# Exploring the interface between a minibinder and SigL

The target is the ECF RNA polymerase sigma factor SigL from Devosia.

Target sequence: MRTLMLAALDGDAVAYRALLSELTRYLRPWFVRRLTPAHAAHAEDLVQETLLAVHTKRHTYDRTRPFTAWLHAVAHHKFVDHIRRYAIRPTVPLDDDAPIFAPDKATDSADRHDVEVALALVPGRTADLIRQTRLEGATVAEAAALHNMSETAAKVSIHRGLKSLMQKFAGGGK

Starting binder: MSKIAKVILKLFKAIMKEKGLSPEVINFGLIQLIKIREKGDPNYDFDDLIEILEEENAYIKSQ

Co-folded model of the target and the binder:
């Protein structure tokens, strides 16, 4: 990619077309990894937006530095723009879900209650491990020691618990 | 959305907050979770989402 970029900056139109092809092959899996399966269709749009940004910003590339570092900065900028477009004003009206997006200066006690209701959906030791490691800042080793279990057993319990919660969240939808 | 799904989403939001993710990154993560639920993908790994969100949050902070 770098050799094609340098030739393209020097006016080689054939090198530029080859660069666009290689950038597309590199960026598509890069964006697919960053998108959930539910959003993978957006990967193509992000690739095209990034190719346009590479064109627009091509003269900001420092020829003495790694091209992939510059390319990743351009691609990250486009992915952050994508995040901001979806995060500031969600366009999907899930009427019941609007309050969860509001800035929450909140009643921390109401949120804590709902969190405990959710944790009650998994076995009590697993709930404690999740609370300690994901909400209270304990390491997995520290939480495992508190429950007289191996770190490996605690990792498996936390993983299965979070997977069970995801299954209840996404698997029962009608 | 069901009451069970709402409380689970609150737990996932609390985990995102504890990671120190910015409000814009948290809201993006919540949108991803809602779309995973709409598609019915119960085997999606929540920690894969957290890894993505942490990476992009770090980029935002570096700007």
């Amino acid at each position: 990619m770098r050799t094609l970029m340098l030739a393209a900056l020097d006016g080689d139109a054939v090198a530029y077309r080859a660069l666009l092809s290689e950038l597309t092959r590199y960026l598509r899996p890069w964006f697919v990894r960053r998108l959930t399966p539910a959003h993978a269709a957006h990967a193509e749009d992000l690739v095209q937006e990034t190719l346009l940004a590479v064109h627009t910003k091509r003269h900001t590339y420092d020829r003495t530095r790694p091209f992939t570092a510059w390319l990743h900065a351009v691609a990250h900028h486009k992915f952050v723009d994508h995040i901001r477009r979806y995060a500031i004003r969600p366009t999907v009206p899930l009427d019941d879900d609007a309050p969860i997006f509001a800035p929450d200066k909140a009643t921390d006690s109401a949120d804590r209650h709902d969190v405990e209701v959710a944790l009650a959906l998994v076995p009590g030791r697993t709930a404690d491990l999740i609370r300690q490691t994901r909400l209270e800042g304990a390491t997995v080793a520290e939480a495992a020691a508190l429950h007289n279990m191996s770190e490996t057993a605690a990792k498996v319990s936390i993983h299965r618990g979070l997977k069970s919660l995801m299954q209840k969240f996404a698997g029962g939808g009608k | 959305m069901s009451k069970i799904a709402k409380v689970i989403l609150k737990l996932f939001k609390a985990i995102m907050k504890e990671k120190g993710l910015s409000p814009e990154v948290i809201n993006f993560g919540l949108i991803q979770l809602i779309k995973i639920r709409e598609k019915g993908d119960p085997n999606y790994d929540f920690d894969d989402l957290i890894e993505i969100l942490e990476e992009e949050n770090a980029y935002i902070k570096s700007q």

Every structure and binding effect here, however plausible, is computed rather than measured.

## Helix 1 and its neighbors

The first variant, K10E+K17Y, changes binder helix 1. Lys10 forms a salt bridge with target Asp111 and touches Ile100 and Asp114, while binder Lys17 grazes target Asp104. It ranks worse than the starting design, which remains the baseline until a variant outranks it. Tyr17 meets target Pro103, but the bridge disappears and the binder shifts, possibly repelled by the aspartates.

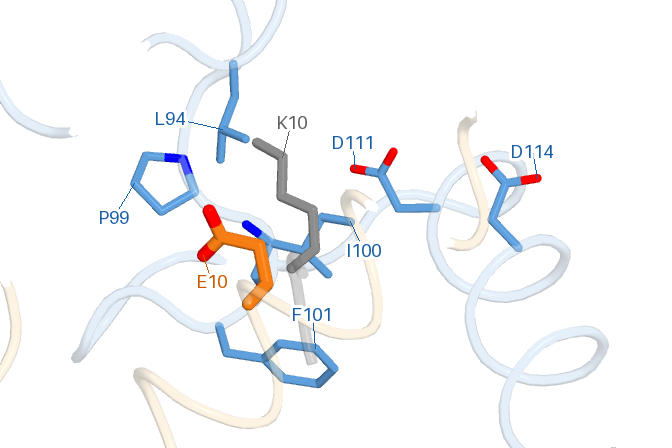
K10E near target Asp111 and Asp114, with the old side chain gray, the new one orange and target residues blue. In every panel, a dashed line is a polar contact in that particular model; only those that persist from model to model count as bonds in the text.

K13R+Q32K replaces two hydrogen bonders: Lys13 bonds to target Ile100's backbone, and Gln32, on helix 2, to target Thr36 and His39. Predicted binding is far weaker. The binder moves and neither replacement finds a lasting partner, suggesting that these bonds need a particular geometry.

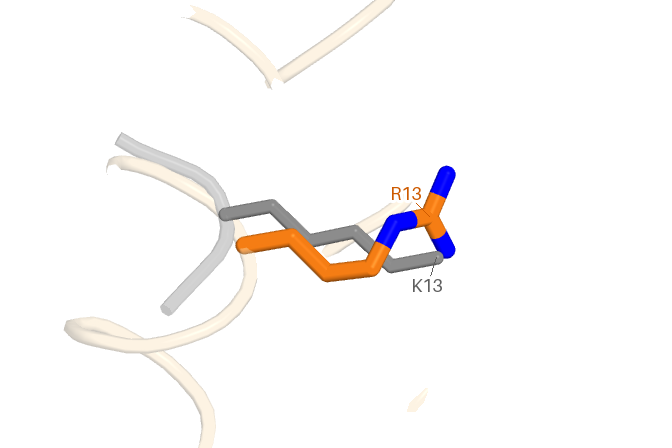
K13R, with the old binder overlaid on the new pose.

In I8T+L49D, Ile8 lies among target Leu121, Leu165, Lys168 and Phe169, whereas Leu49 on binder helix 3 has no regular partner. The variant ranks worse. In a shifted pose, Thr8 keeps only target Leu165 and Phe169, and Asp49 skims target Arg34. Losing hydrophobic surface at either position could be responsible.

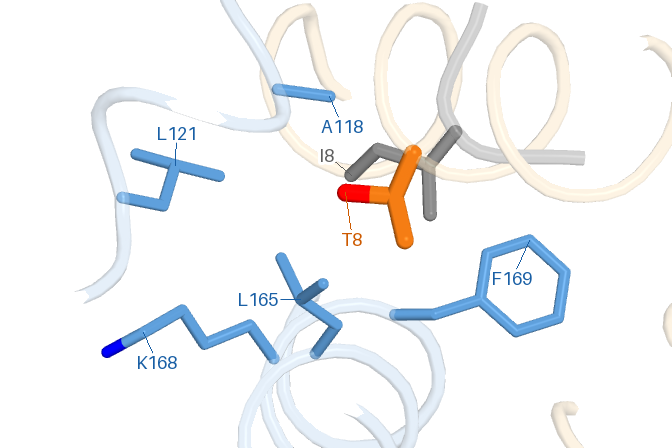
I8T among target Leu121, Leu165 and Phe169.

M1R+I15Y alters the binder's first residue, which touches target Asp96 and Asp97, and helix 1's Ile15, which rests on target Arg134. It is predicted to destabilize the complex greatly. Tyr15 gains a hydrogen bond to target His159, but Arg1 comes loose and helix 1 slips, perhaps to accommodate the ring.

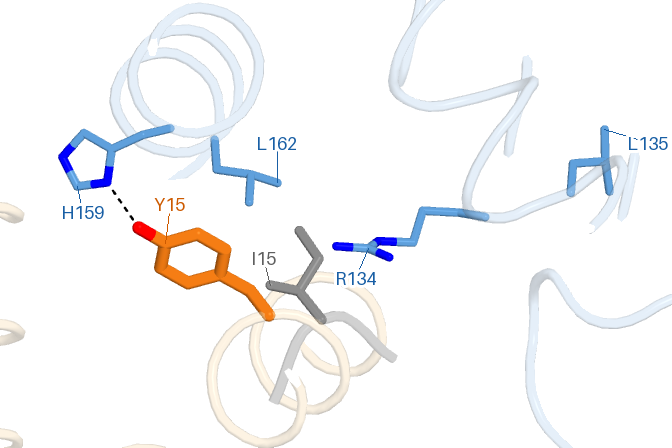
I15Y near target Arg134, His159 and Leu162.

## Contacts across the three helices

Next comes A14L+E24R+I34R+L49E. Ala14 brushes target Val115 and Leu135, while on helix 2, Glu24 pairs with target Arg84 and Ile34 meets target Leu94 and Phe101. The variant ranks far worse, and its placement is uncertain. Setting arginine opposite arginine is one plausible cause.

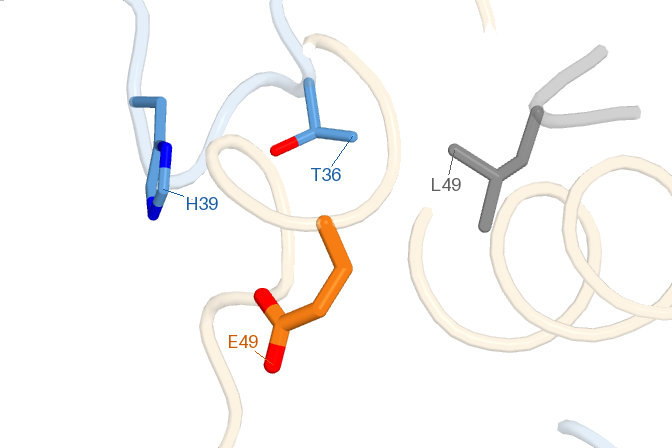
L49E overlaid on the earlier pose, near target Thr36 and His39.

L9D+L11D+L30N+I52L changes four hydrophobic contacts: Leu9 with target Ile100 and Phe169, Leu11 with target Ala118 and Leu119, Leu30 with target Ile100 and Phe101, and Ile52 with target Arg34. Predicted binding is much weaker, with no reliable pose. Three leucines become polar or charged, probably making their burial costly.

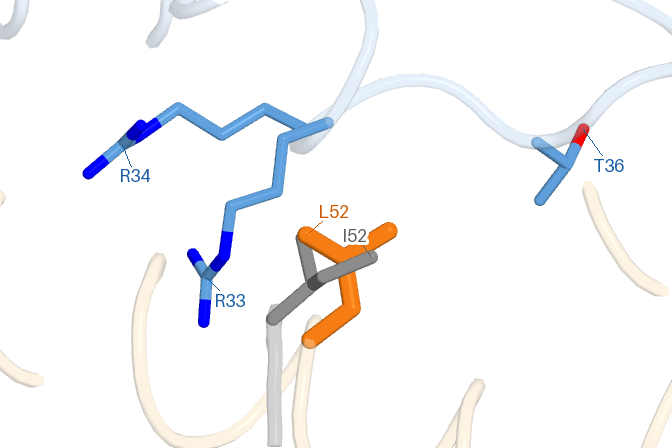
I52L overlaid on the earlier pose, near target Arg33 and Arg34.

In D41I+E56Q, loop residue Asp41 grazes target Pro37 and Ala170. Helix 3's Glu56 bridges to target Arg34, hydrogen bonds to His76 and lies against Phe79 and Ile83. The ranking hardly moves. Gln56 loses the bridge but keeps the hydrogen bond, and Ile41 settles on target Pro37 and Ala38. The bridge may be dispensable, or the effects may cancel.

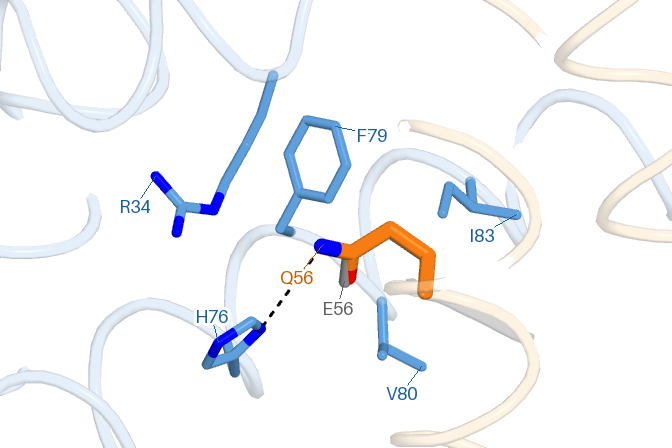
E56Q near target Arg34, His76, Phe79 and Ile83.

I15D+D45S changes Ile15, beside target Arg134, and loop residue Asp45, which brushes target His159. This variant ranks far worse. Asp15 forms a salt bridge with that arginine, yet the binder shifts and Ser45 holds nothing. An ion pair may not repay the cost of stripping water from aspartate.

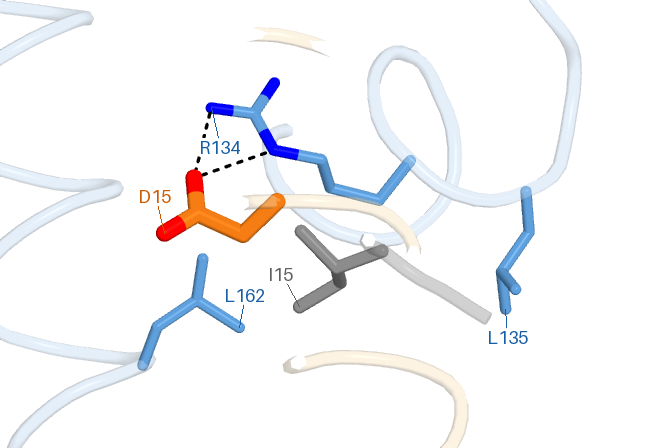
I15D near target Arg134 and Leu162.

I15F+E24M+D47S+I60R revisits Ile15 and Glu24, adding helix 3's Asp47, paired with target Arg134, and Ile60, resting on target Val80. The set is predicted to destabilize the complex severely. No dependable pose shows why, though both acids give up their charge. Every Ile15 replacement fares badly, but always alongside other mutations.

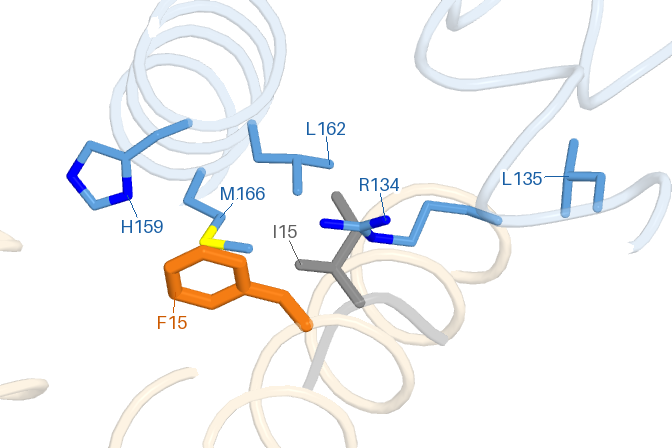
I15F near target Arg134, Leu162 and Met166.

L30I+L33I reshapes two helix 2 leucines: Leu30, against target Ile100 and Phe101, and Leu33, against target Phe169. Predicted binding is essentially unchanged. Ile30 loses target Phe101 while Ile33 adds target Met166, apparently an even trade.

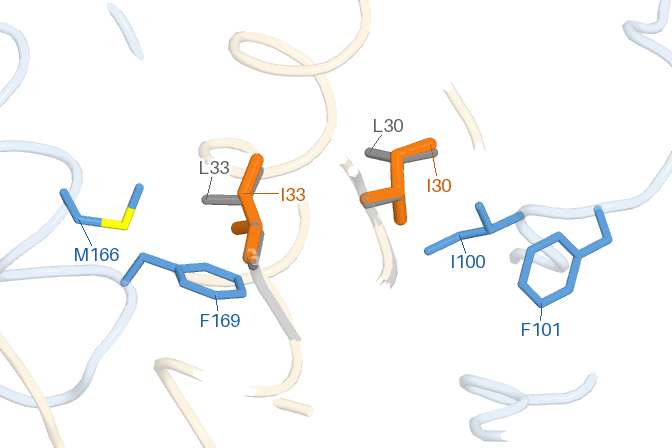
L30I+L33I near target Ile100, Phe101, Met166 and Phe169.

L11H+K13V+A14M+E56D involves Leu11's hydrophobic contacts, Lys13's bond to the target backbone, Ala14's light touch on target Val115 and Glu56's salt bridge. It ranks much worse and cannot be placed reliably. A polar ring at 11 and extra bulk at 14 might keep helix 1 from seating.

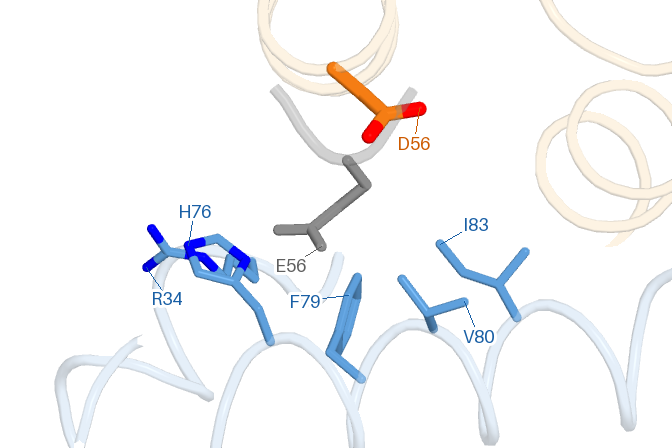
E56D overlaid on the earlier pose, near target Arg34 and His76.

## The target helix around His82

F28Y+Y59F edits two binder rings. Phe28 on helix 2 contacts target Phe79, His82 and Ile83, and Tyr59 on helix 3 contacts target His76, His77 and Val80. Predicted binding is stronger, and this becomes the baseline. Tyr28 hydrogen bonds to target His82 and trades Phe79 for Tyr86 and Ala87, while binder Phe59 adds target Ala73. A well-placed hydroxyl may help, though either mutation could supply the gain.

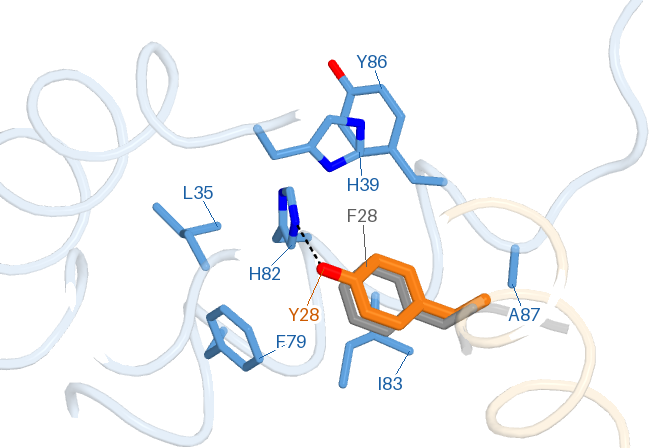
F28Y near target His82, Ile83, Tyr86 and Ala87.

## Hydrophobic patches and their charged borders

In A5G+K13R+L49D+I52K, Ala5 touches target Phe169, Lys13 holds target Ile100 and Asp104, Leu49 skims target Thr36, and Ile52 meets target Arg34 and Phe79. The result ranks far worse. The pose changes, Gly5 retains only a faint contact, and the other three have none that persist. Glycine may loosen the helix, and both K13R variants lose the backbone bond.

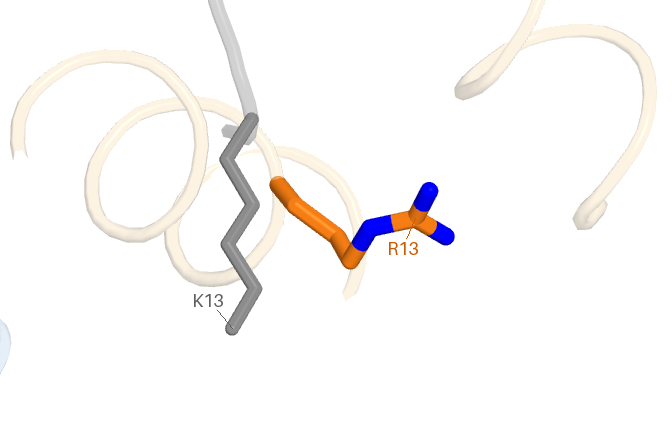
K13R, with the previous binder superimposed on this variant's pose.

L11K+E18R+E24Q+P42I changes Leu11 and Glu24 again, plus helix 1's Glu18, against target Arg134 and Leu135, and loop residue Pro42, against target Gln167 and Gly171. Predicted binding is far weaker, and no trustworthy pose emerges. Burying lysine at 11 or bringing Arg18 near target Arg134 could explain it.

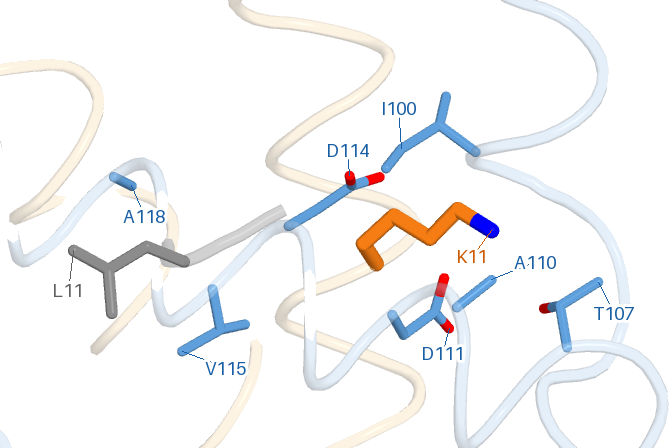
L11K overlaid on the earlier pose, near target Asp114, Val115 and Ala118.

I4E+D47E replaces Ile4, which meets target Leu121 from the start of helix 1, and Asp47, the partner of target Arg134. It ranks level with the baseline. Both contacts survive and Glu47 also reaches target Leu162, so these positions seem accommodating.

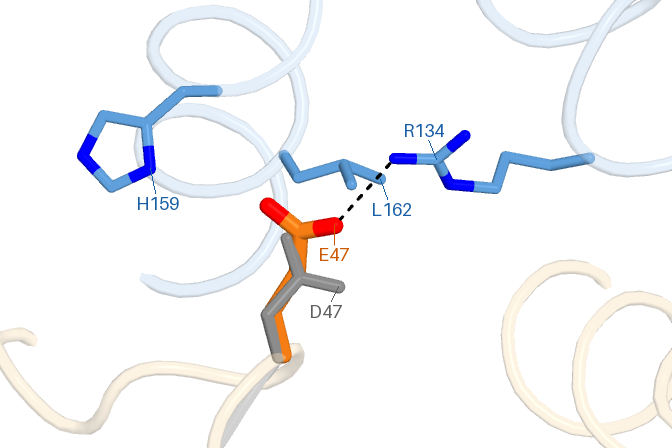
D47E near target Arg134 and Leu162.

E18M+D45N removes two acids: Glu18, on target Arg134 and Leu135, and Asp45, just reaching target His159 and Lys163. The pair is predicted to destabilize the complex. Met18 keeps the same neighbors and Asn45 remains marginal, so contacts explain little. Negative charge may simply suit this basic region.

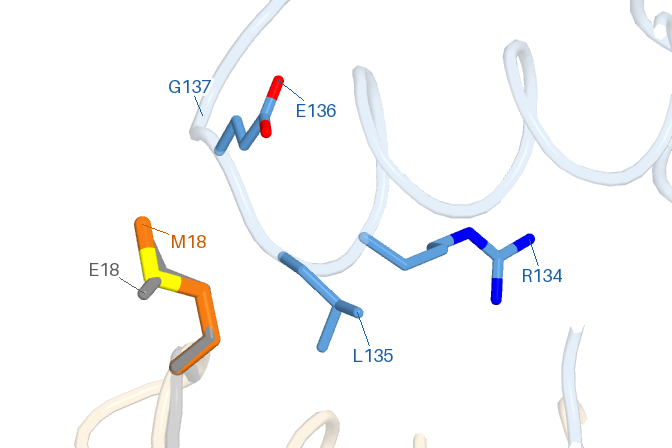
E18M near target Arg134 and Leu135.

K10E+I36A+P42N+I60V alters Lys10, now bridging target Asp111 and Asp114, and Ile36, grazing target Met166 and Ala170, along with binder Pro42 and Ile60. Predicted binding stays about the same. Glu10 sits near the like-charged target Asp111, Asn42 keeps target Gln167, and Val60 loses target Val80. Lys10's bridges thus look nonessential, and the first variant's loss may reflect K17Y or the different background.

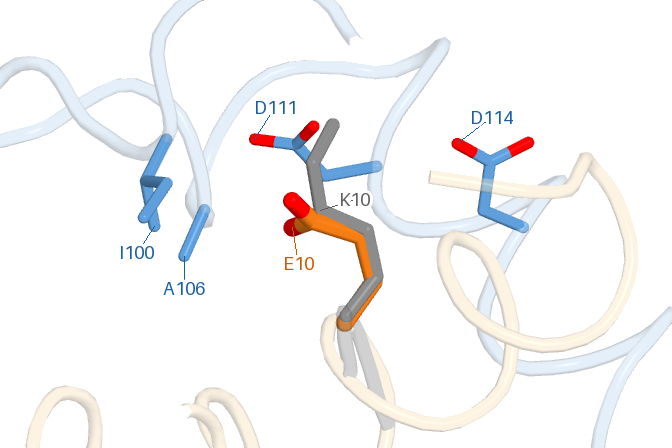
K10E near target Asp111 and Asp114.

## Helix 3 and the surrounding contacts

In K6R+N27Q+D47E+E56A, Lys6 pairs with target Asp96, Asn27 touches target Ala87 and Phe101, and binder Asp47 and Glu56 bridge to target Arg134 and Arg34, respectively. The variant ranks better, and all four mutations carry forward. Arg6 and Glu47 preserve their bridges, and Gln27 adds a hydrogen bond to target Ala87's backbone. Ala56 retains target Phe79 and Ile83 while shedding its polar contacts. Glutamine's reach, or removing a charge from a hydrophobic surface, may help, but neither is tested alone.

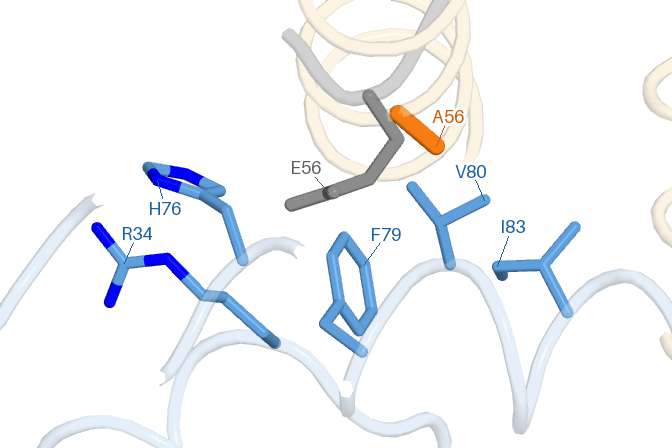
E56A near target Arg34, His76, Phe79 and Ile83.

I8A+F59W shrinks Ile8, in the patch around target Leu165 and Phe169, and enlarges Phe59, on target His76, His77 and Val80. The ranking is little changed, so the baseline stands. Ala8 keeps only target Phe169, and Trp59 exchanges target His77 for Ala73. Either both are tolerated or one offsets the other.

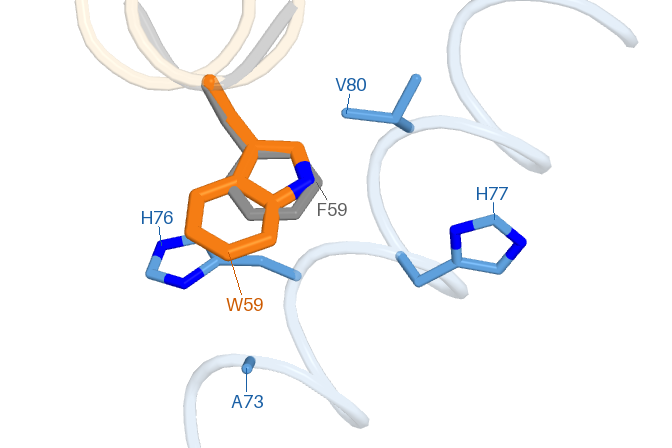
F59W near target Ala73, His76, His77 and Val80.

## What SigL wants from a binder

The best design carries K6R+N27Q+F28Y+D47E+E56A+Y59F and ranks far better than the start.

Final binder: MSKIARVILKLFKAIMKEKGLSPEVIQYGLIQLIKIREKGDPNYDFEDLIEILEEANAFIKSQ

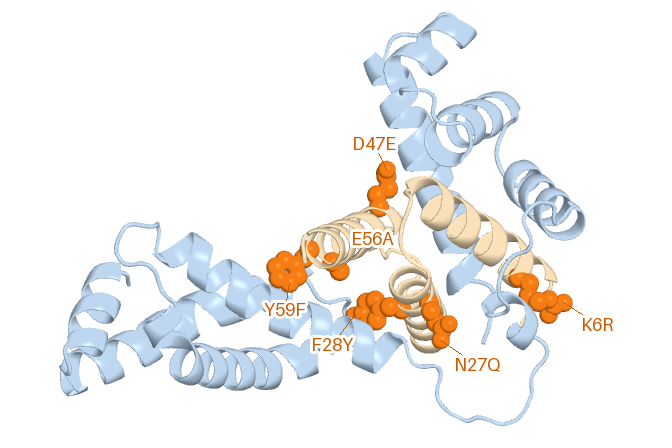
The final complex, with the target pale blue, the binder pale orange and side chains that differ from the start as orange spheres.

The predictions favor a hydrophobic face on helix 1, where binder Leu9, Leu11 and Phe12 cover target Ile100, Ala118, Leu119 and Phe169. On helix 2, aliphatic residues at 30, 33 and 34 extend this surface over target Phe101 and Phe169. Against the target helix spanning His76 to Ala87, the favored combination is tyrosine at binder position 28, alanine at 56 and an aromatic ring at 59.

The preferred polar contacts are binder Lys13 and Gln27 bonding to the target backbone, Gln32 bonding to target Thr36 and His39, acids at 18 and 47 near target Arg134, and Glu24 opposite target Arg84.

The predictions discourage polar or charged residues at binder positions 9 and 11, arginine at 13, aromatics or aspartate at 15, and acids at 49. Because mutations always arrive in groups, these preferences are inferences. A new hydrogen bond or salt bridge looks most useful when the surrounding interface stays seated.